# Side-chain swaps in a minibinder against a bacterial phage tail protein

Target, a phage tail protein from bacteria: MLVETQEAIIQALTELNVFRHLDGWQGNIEELIKVPTKLPSAHVALGEIIYGEEPAAIGSKLSLDDMVWNVIITASNVRDRKSGAVECYSLIESSADKLKMMKIADGWLWPEGAKLLYAKNGLSVYGLSLRIETEQ

Starting binder: SSELVKKAIEVKKQLSEPALAAIAAASKGKPSKKERRRVYREVYESAEELVQRLSLSEFARLVDMLIQ

Co-folded model of the target and the binder:
């Protein structure tokens, strides 16, 4: 489920054809900014898993309530910081529009927000937060 | 815009019973984030052909019109 969810998000972003590099990510931002990639890039990382209530019967499996995924969007700002930020805004909006209401497994993908993660050393990096809610 | 209002009117004609129930629940006061997400899902499922090309912002505004 988690690998399939990550791959589905990567595939959807690939269809936008706006990123020169797309991959999964498992580390922190400090490690990510050191990895040389073609820009703009996107990296898909699991943020959080929220499990449901204890099963009513012995031997029942725990249900998954929510997952939070992050799309980490990186663009160059070597020419100037304003251009890099504007490129990131467009990439965030295109990604959110593509991913909204995407069906994944038993749930729906929902963009919750975006925030600046890093803006130094010729890079602008934003995180787009996505939630998958399972339906009862 | 008048185009988004026209689209909201057309969407309203196709709403499923679960979508109408979700809108009614969200209209009773300030909806929680979860209640609002349920409205988004139910409206999208009811009227995908009408709303699938809307931006996230446009879709959210359309849903706001339905909750009001």
């Amino acid at each position: 489920m988690l690998v399939e969810t990550q791959e589905a998000i990567i595939q959807a972003l690939t269809e936008l054809n706006v990123f020169r590099h797309l991959d999964g990510w498992q580390g922190n931002i400090e490690e990510l900014i050191k990895v040389p990639t073609k820009l703009p890039s996107a990296h898909v990382a699991l943020g959080e898993i929220i499990y449901g209530e204890e099963p009513a019967a012995i031997g029942s499996k725990l249900s998954l309530d929510d997952m939070v995924w992050n799309v980490i969007i990186t663009a160059s700002n070597v020419r100037d910081r304003k251009s890099g930020a504007v490129e990131c805004y467009s990439l965030i909006e295109s990604s959110a529009d593509k991913l909204k209401m995407m069906k994944i497994a038993d749930g729906w993908l929902w963009p919750e927000g975006a925030k600046l993660l890093y803006a130094k050393n010729g890079l602008s990096v934003y995180g787009l937060s996505l939630r998958i809610e399972t339906e009862q | 815009s008048s185009e988004l209002v026209k689209k909201a009117i057309e969407v309203k004609k196709q709403l499923s019973e679960p979508a109408l129930a979700a809108i009614a629940a969200a209209s009773k006061g300030k909806p929680s984030k979860k209640e609002r997400r349920r409205v988004y899902r139910e409206v999208y499922e009811s009227a995908e052909e009408l709303v699938q090309r809307l931006s996230l912002s446009e879709f959210a505004r359309l849903v706001d019109m339905l909750i009001q």

All structures and effects described here came from computational prediction rather than measurement, and may not reflect real binding.

## 1. Lys34Glu + Tyr40Phe + Gln52Leu

Benchmarked against the starting design, the Lys34Glu + Tyr40Phe + Gln52Leu mutant ranked lower for predicted binding. In the binder's third helix, Tyr40 had rested against target Trp110 and Lys34 had grazed target Glu133, while loop residue Gln52 had brushed target Lys100. The mutant could not be placed reliably. Putting an acid near Glu133 may have hurt, but no swap could be blamed individually, and none was kept.

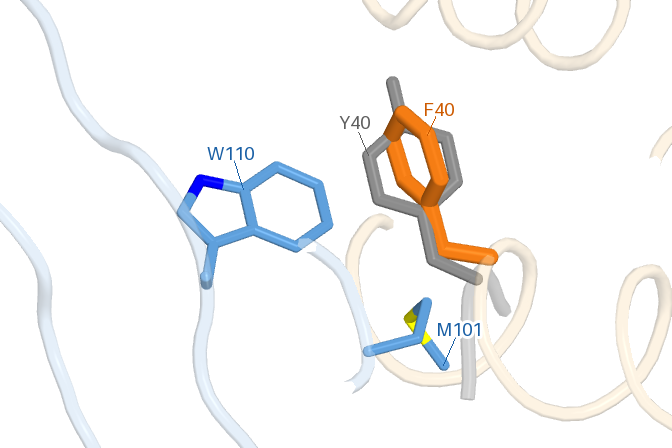
Tyr40Phe is shown with target Met101 and Trp110, with the old side chain gray, the new one orange and target residues blue, as in all close-ups. These views use one predicted model apiece and draw its polar contacts as dashes; the text follows the consensus of the predictions, so the two can differ.

## 2. Glu45Asp

For Glu45Asp, the model expected binding to hold. This helix 3 position made only glancing contact with target Lys103 before and after, although binder Arg37 gained contact with target Arg131. Shortening a peripheral side chain while preserving its charge apparently mattered little. Glu45 was retained.

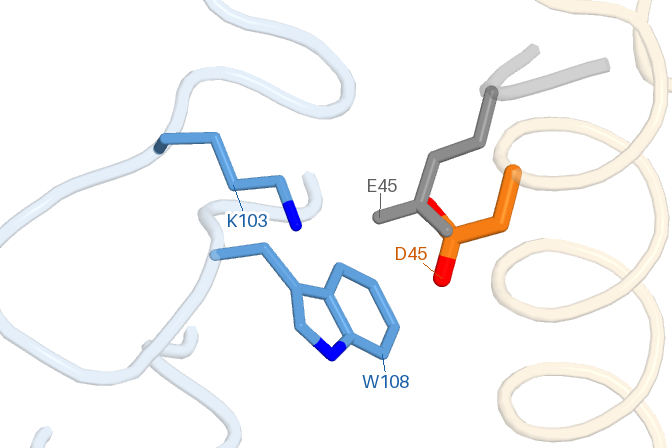
Glu45Asp is shown with target Lys103 and Trp108.

## 3. Tyr44His

With Tyr44His, the modelled complex seemed just as tightly bound. Tyr44, in helix 3, had lain against target Met101, and histidine did the same. Methionine's flexible, sulfur-containing side chain pairs well with aromatic rings, and a smaller ring appeared to suffice. The swap was not carried forward.

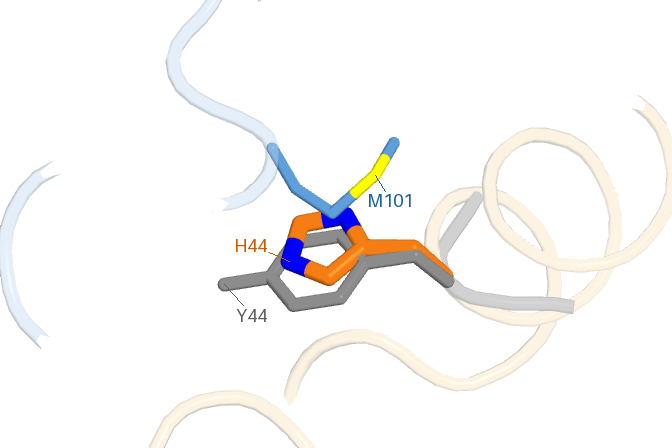
Tyr44His is shown with target Met101.

## 4. Tyr44Phe

The predicted effect of Tyr44Phe was that binding became neither stronger nor weaker. Phenylalanine kept the ring and dropped the hydroxyl, suggesting that the hydroxyl was dispensable. However, the mutant's position was uncertain, so continued contact with target Met101 could not be confirmed. Tyr44 stayed.

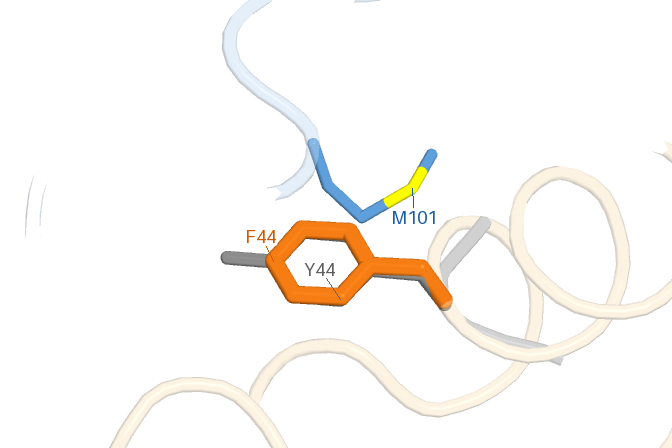
Tyr44Phe is shown with target Met101.

## 5. Tyr40Arg + Tyr44Trp + Ala60Glu

The computed effect of Tyr40Arg + Tyr44Trp + Ala60Glu on binding, judged against the best design so far, was neutral. Binder Arg40 preserved the contact with target Trp110, and the larger Trp44 reached target Lys100 as well as Met101. In helix 4, Glu60 met Trp110, where alanine had made no lasting contact. Meanwhile, binder Arg37 lost touch with Trp110, and binder Arg41 with Met101. Gains and losses may have cancelled, and the combination was set aside.

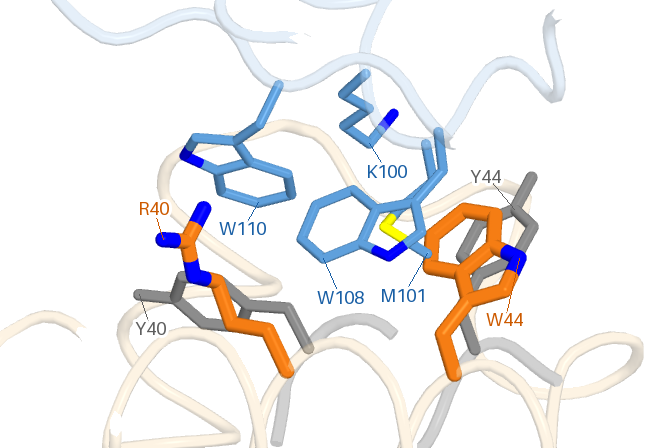
Tyr40Arg and Tyr44Trp are shown with target Lys100, Met101, Trp108 and Trp110.

## 6. Arg37Asp

The predicted binding call for Arg37Asp was a loss. From helix 3, Arg37 had leaned on target Trp110 and formed salt bridges with target Glu112 and Glu133, despite the nearby positive charge of target Arg131. No dependable binding mode emerged for the mutant. A short, negative side chain probably turned attraction to those glutamates into repulsion, and Arg37 was kept.

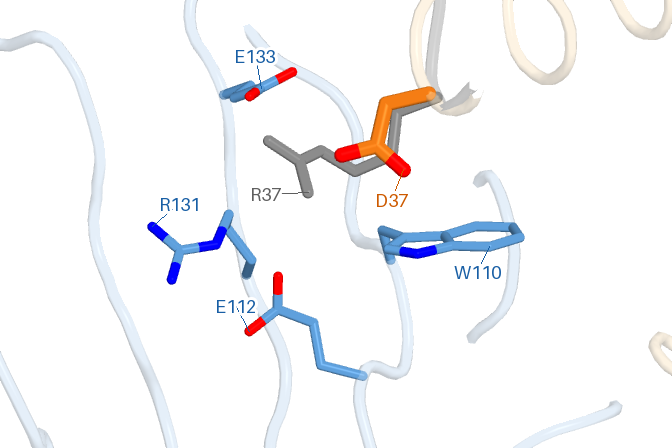
Arg37Asp, laid onto the earlier design's pose, is shown with target Trp110, Glu112, Arg131 and Glu133.

## 7. Tyr44Asp

Compared with the best design so far, the Tyr44Asp mutant ranked lower for predicted binding. The ring that had covered target Met101 was gone, and the model could not settle on a placement. Aspartate is short and costly to strip of water, which plausibly made it a poor partner for methionine. The swap was discarded.

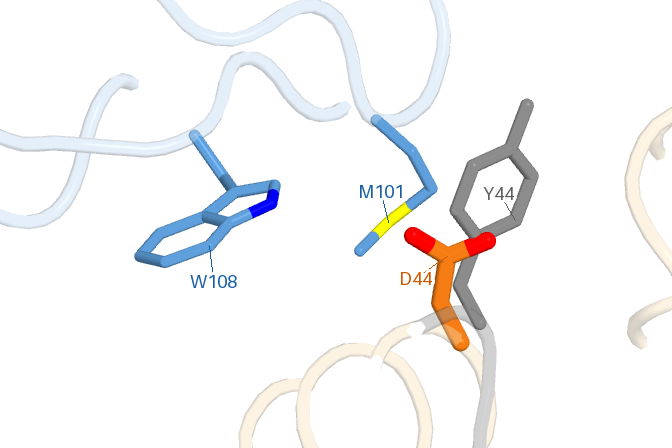
Tyr44Asp is shown with target Met101 and Trp108.

## 8. Tyr44Arg + Glu45Tyr + Phe59Tyr

For Tyr44Arg + Glu45Tyr + Phe59Tyr, the model expected binding to fall. Besides the contact between binder Tyr44 and target Met101, the swaps affected marginal contacts of Glu45 with target Lys103 and of helix 4 residue Phe59 with target Lys100 and Met101. The new arrangement was unresolved. Losing the ring at position 44 was one possible cause, but the swaps could not be separated, and all were dropped.

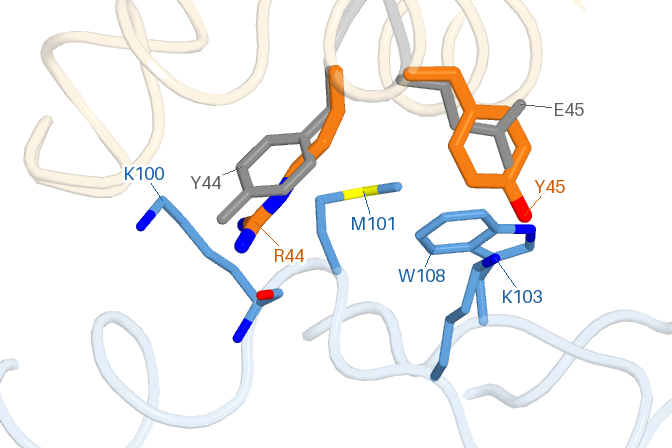
Glu45Tyr and Tyr44Arg, laid onto the earlier design's pose, are shown with target Lys100, Met101, Lys103 and Trp108.

## 9. Tyr40Val

With Tyr40Val, the predicted complex seemed more loosely bound. Tyr40 had lain against target Trp110, whereas the mutant had no trustworthy placement. Valine may have been too short to reach the indole ring, and its branching close to the backbone is also unfavorable in a helix. Tyr40 remained.

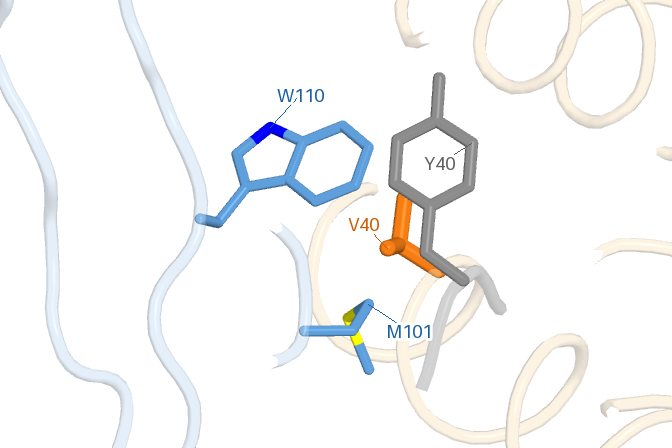
Tyr40Val is shown with target Met101 and Trp110.

## 10. Arg37Lys

The likely effect of Arg37Lys, as modelled, was that binding became neither stronger nor weaker. Lysine preserved the positive charge that had faced target Glu112 and Glu133, though the pose was too uncertain to show whether the salt bridges survived. Together with the aspartate result, this suggested that a long, positive side chain mattered more than arginine specifically. The swap was not adopted.

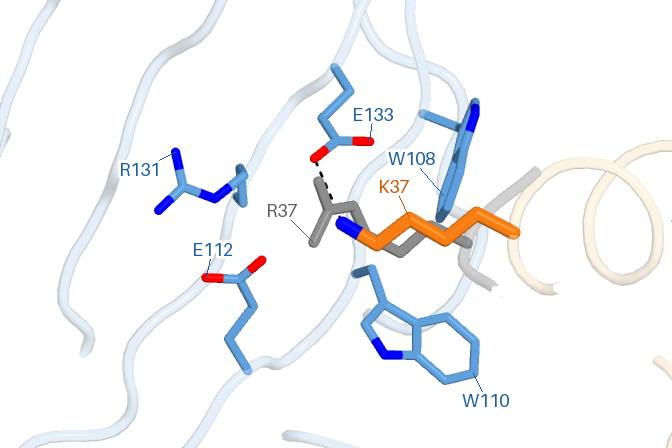
Arg37Lys is shown with target Trp108, Trp110, Glu112, Arg131 and Glu133.

## 11. Tyr44Met

The effect of Tyr44Met on predicted binding, judged against the best design so far, was a reduction. No reliable picture of the new contacts was obtained. Methionine is nonpolar but flexible and lacks a flat face, so hydrophobicity alone seemed insufficient opposite target Met101. Tyrosine was retained.

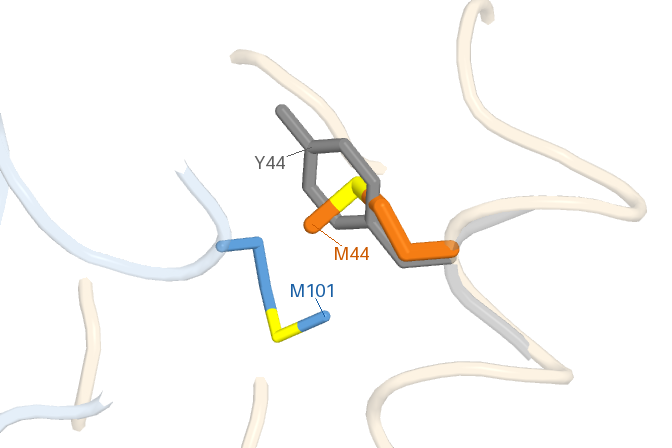
Tyr44Met, laid onto the earlier design's pose, is shown with target Met101.

## 12. Leu54Arg

The computed binding call for Leu54Arg was a loss. Leu54, in the loop between helices 3 and 4, had hydrogen-bonded to target Lys100 through its backbone, and the mutant's placement was uncertain. Arginine offers the same backbone groups, so the contacts did not explain the result, although the loop's shape may have been disturbed. Leu54 stayed.

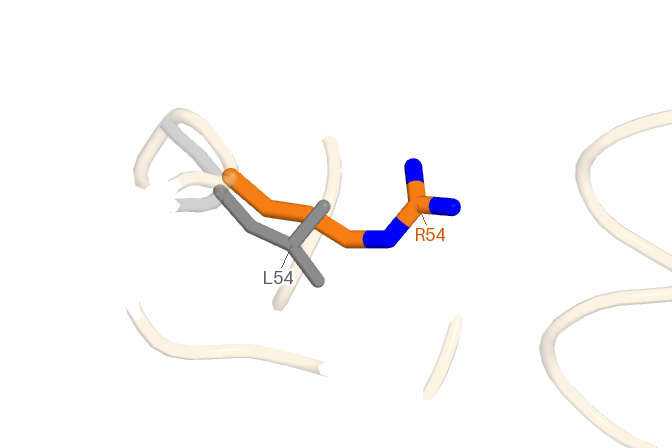
Leu54Arg is shown with no target residue close enough to be drawn.

## 13. Tyr44Ile

Set against the best design so far, the Tyr44Ile mutant ranked lower for predicted binding. The model could not locate the binder with confidence, leaving the contact with target Met101 in doubt. Histidine and phenylalanine had been tolerated here, while aspartate, methionine and now isoleucine had not, pointing to a preference for an aromatic ring. The swap was dropped.

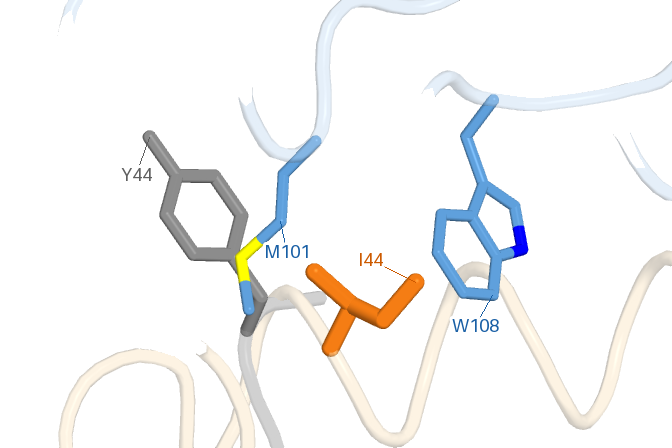
Tyr44Ile is shown with target Met101 and Trp108.

## 14. Leu56Val

For Leu56Val, the model expected binding to rise. In helix 4, Leu56 had touched target Lys100, Trp110 and Pro111 and made a backbone hydrogen bond to target Asp97. Valine kept all of these and also nestled against target Ala96 and Asp97. Elsewhere, binder Gln52 gained a backbone hydrogen bond to Lys100, and binder Arg37 contacted target Arg131. The shorter side chain may have let this end of the binder sit closer. The mutant became the best design so far.

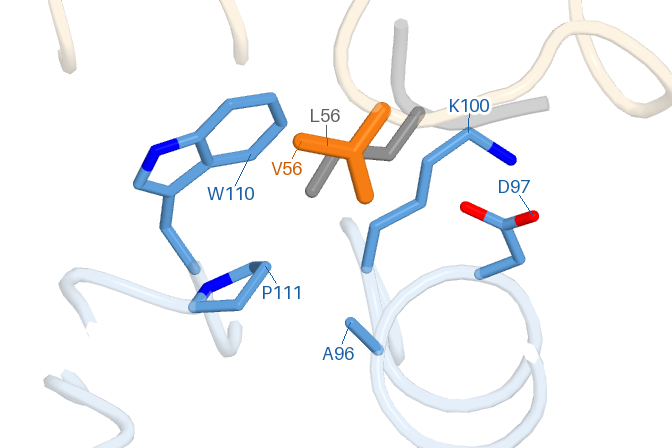
Leu56Val is shown with target Ala96, Asp97, Lys100, Trp110 and Pro111.

## 15. Tyr40Arg

With Tyr40Arg, the modelled complex seemed far more tightly bound. Arginine kept tyrosine's contact with target Trp110, extended to target Met101 and formed a salt bridge with target Glu133. Its long stem and charged tip suited a nonpolar patch bordered by an acid. This apparently outweighed binder Arg37 losing its contact with target Trp108 and its salt bridge to target Glu112, and binder Glu42 approaching the like-charged target Glu135.

In mutant 5, Arg40 had formed no such salt bridge, suggesting that its benefit depended on the surrounding residues. The swap was carried forward alongside Val56.

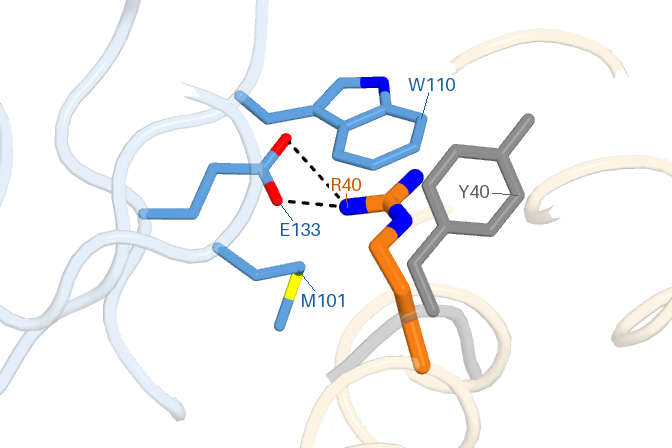
Tyr40Arg is shown with target Met101, Trp110 and Glu133.

## 16. Arg41Gln + Tyr44Trp + Glu45Lys

The predicted effect of Arg41Gln + Tyr44Trp + Glu45Lys, all in helix 3, was that binding became stronger. Gln41 stayed against target Trp108 but gave up arginine's salt bridge to target Glu135, and its hydrogen bond moved from the target backbone at Thr134 to that at Glu133. Lys45, still touching Trp108, took over the pairing with Glu135, which glutamate could not have made. Trp44 kept target Met101 and traded Trp108 for target Lys100.

The ring at position 44 and a positive partner for Glu135 were thus both preserved, though no single swap could be credited with the gain. All three joined the best design so far.

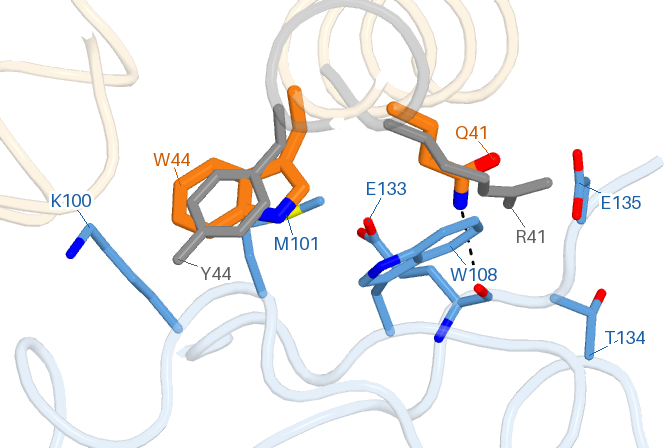
Arg41Gln and Tyr44Trp are shown with target Lys100, Met101, Trp108, Glu133, Thr134 and Glu135.

## 17. Arg40His

The effect of Arg40His on computed binding, judged against the best design so far, was a large reduction. Histidine still touched target Trp110 but lost target Met101 and the salt bridge to target Glu133. The hydrogen bonds from binder Gln41 and Gln52 also disappeared. Binder Arg37 shifted from Glu133 toward target Glu112 and Arg131, and binder Lys34 met Glu133, without making up the deficit. Shorter and mostly uncharged, histidine presumably could not span the patch, and Arg40 was kept.

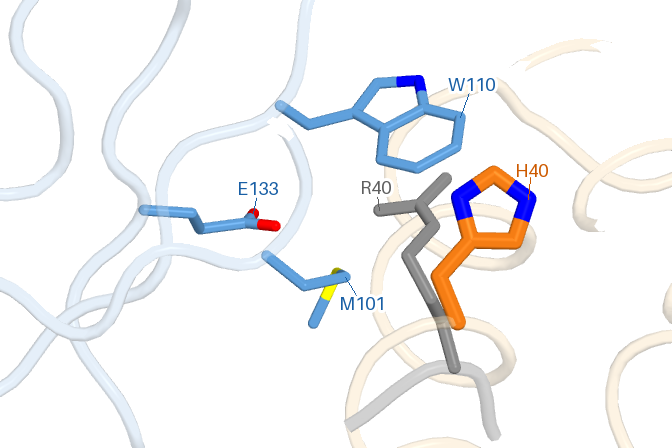
Arg40His is shown with target Met101, Trp110 and Glu133.

## 18. Lys33His + Arg38His + Phe59Ile

The predicted binding call for Lys33His + Arg38His + Phe59Ile was a large loss. In helix 3, His33 only skimmed target Glu133, where lysine had made no stable contact, and His38 touched target Gln136 without arginine's hydrogen bond to its backbone. In helix 4, Ile59 kept target Trp110 but exchanged target Met101 for Lys100. The lost hydrogen bond, missing aromatic ring and reduced positive charge could each have contributed. None of the swaps was kept.

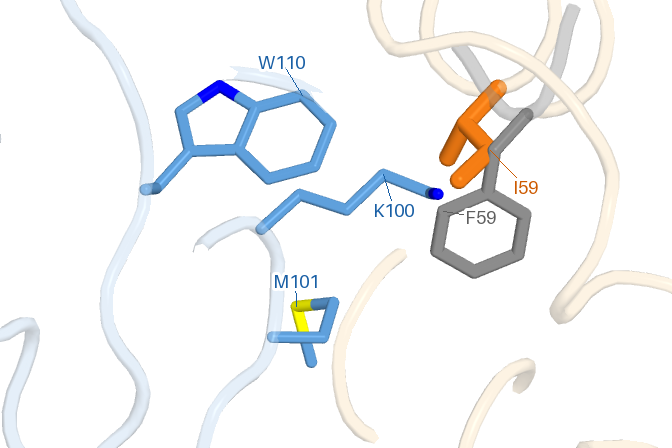
Phe59Ile is shown with target Lys100, Met101 and Trp110.

## Final design and target preferences

The best design overall was mutant 16, which carried Tyr40Arg + Arg41Gln + Tyr44Trp + Glu45Lys + Leu56Val. It had a confidently modelled interface and ranked far above the start for predicted binding.

Final binder: SSELVKKAIEVKKQLSEPALAAIAAASKGKPSKKERRRVRQEVWKSAEELVQRLSVSEFARLVDMLIQ

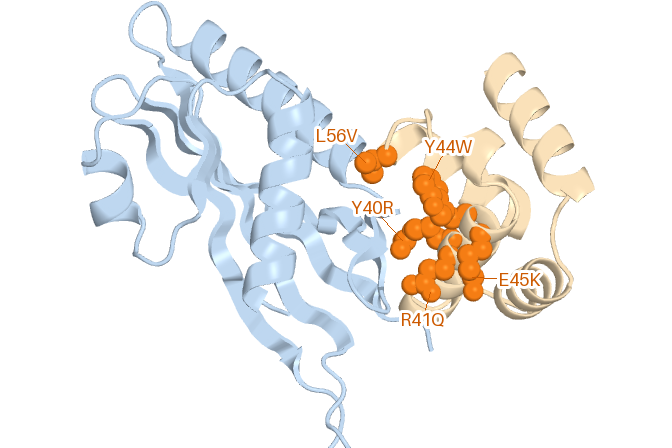
The whole final complex is shown with the target pale blue, the binder pale orange and side chains that differ from the start as orange spheres.

The predictions favored a binder that covered target Met101, Trp108 and Trp110 while offering positive charges to the neighboring acids. The clearest preference was for arginine at binder position 40, spanning Met101, Trp110 and Glu133. Position 37 suited a long, positive residue, and its arginine finally paired with target Asp66 and Glu133. Position 44 suited an aromatic ring against Met101, and position 56 favored compact valine over leucine beside target Ala96 and Pro111.

Supporting contacts, whose individual value was not isolated, came from binder Gln41 and Lys45 at Trp108, Lys45 at Glu135, Arg38 at the Gln136 backbone and Phe59 at Met101 and Trp110. The backbones of binder residues 52, 54 and 56 also hydrogen-bonded to target Lys100 or Asp97. The predictions argued against aspartate at binder position 37, valine or histidine at 40, non-aromatic residues at 44 and arginine at 54.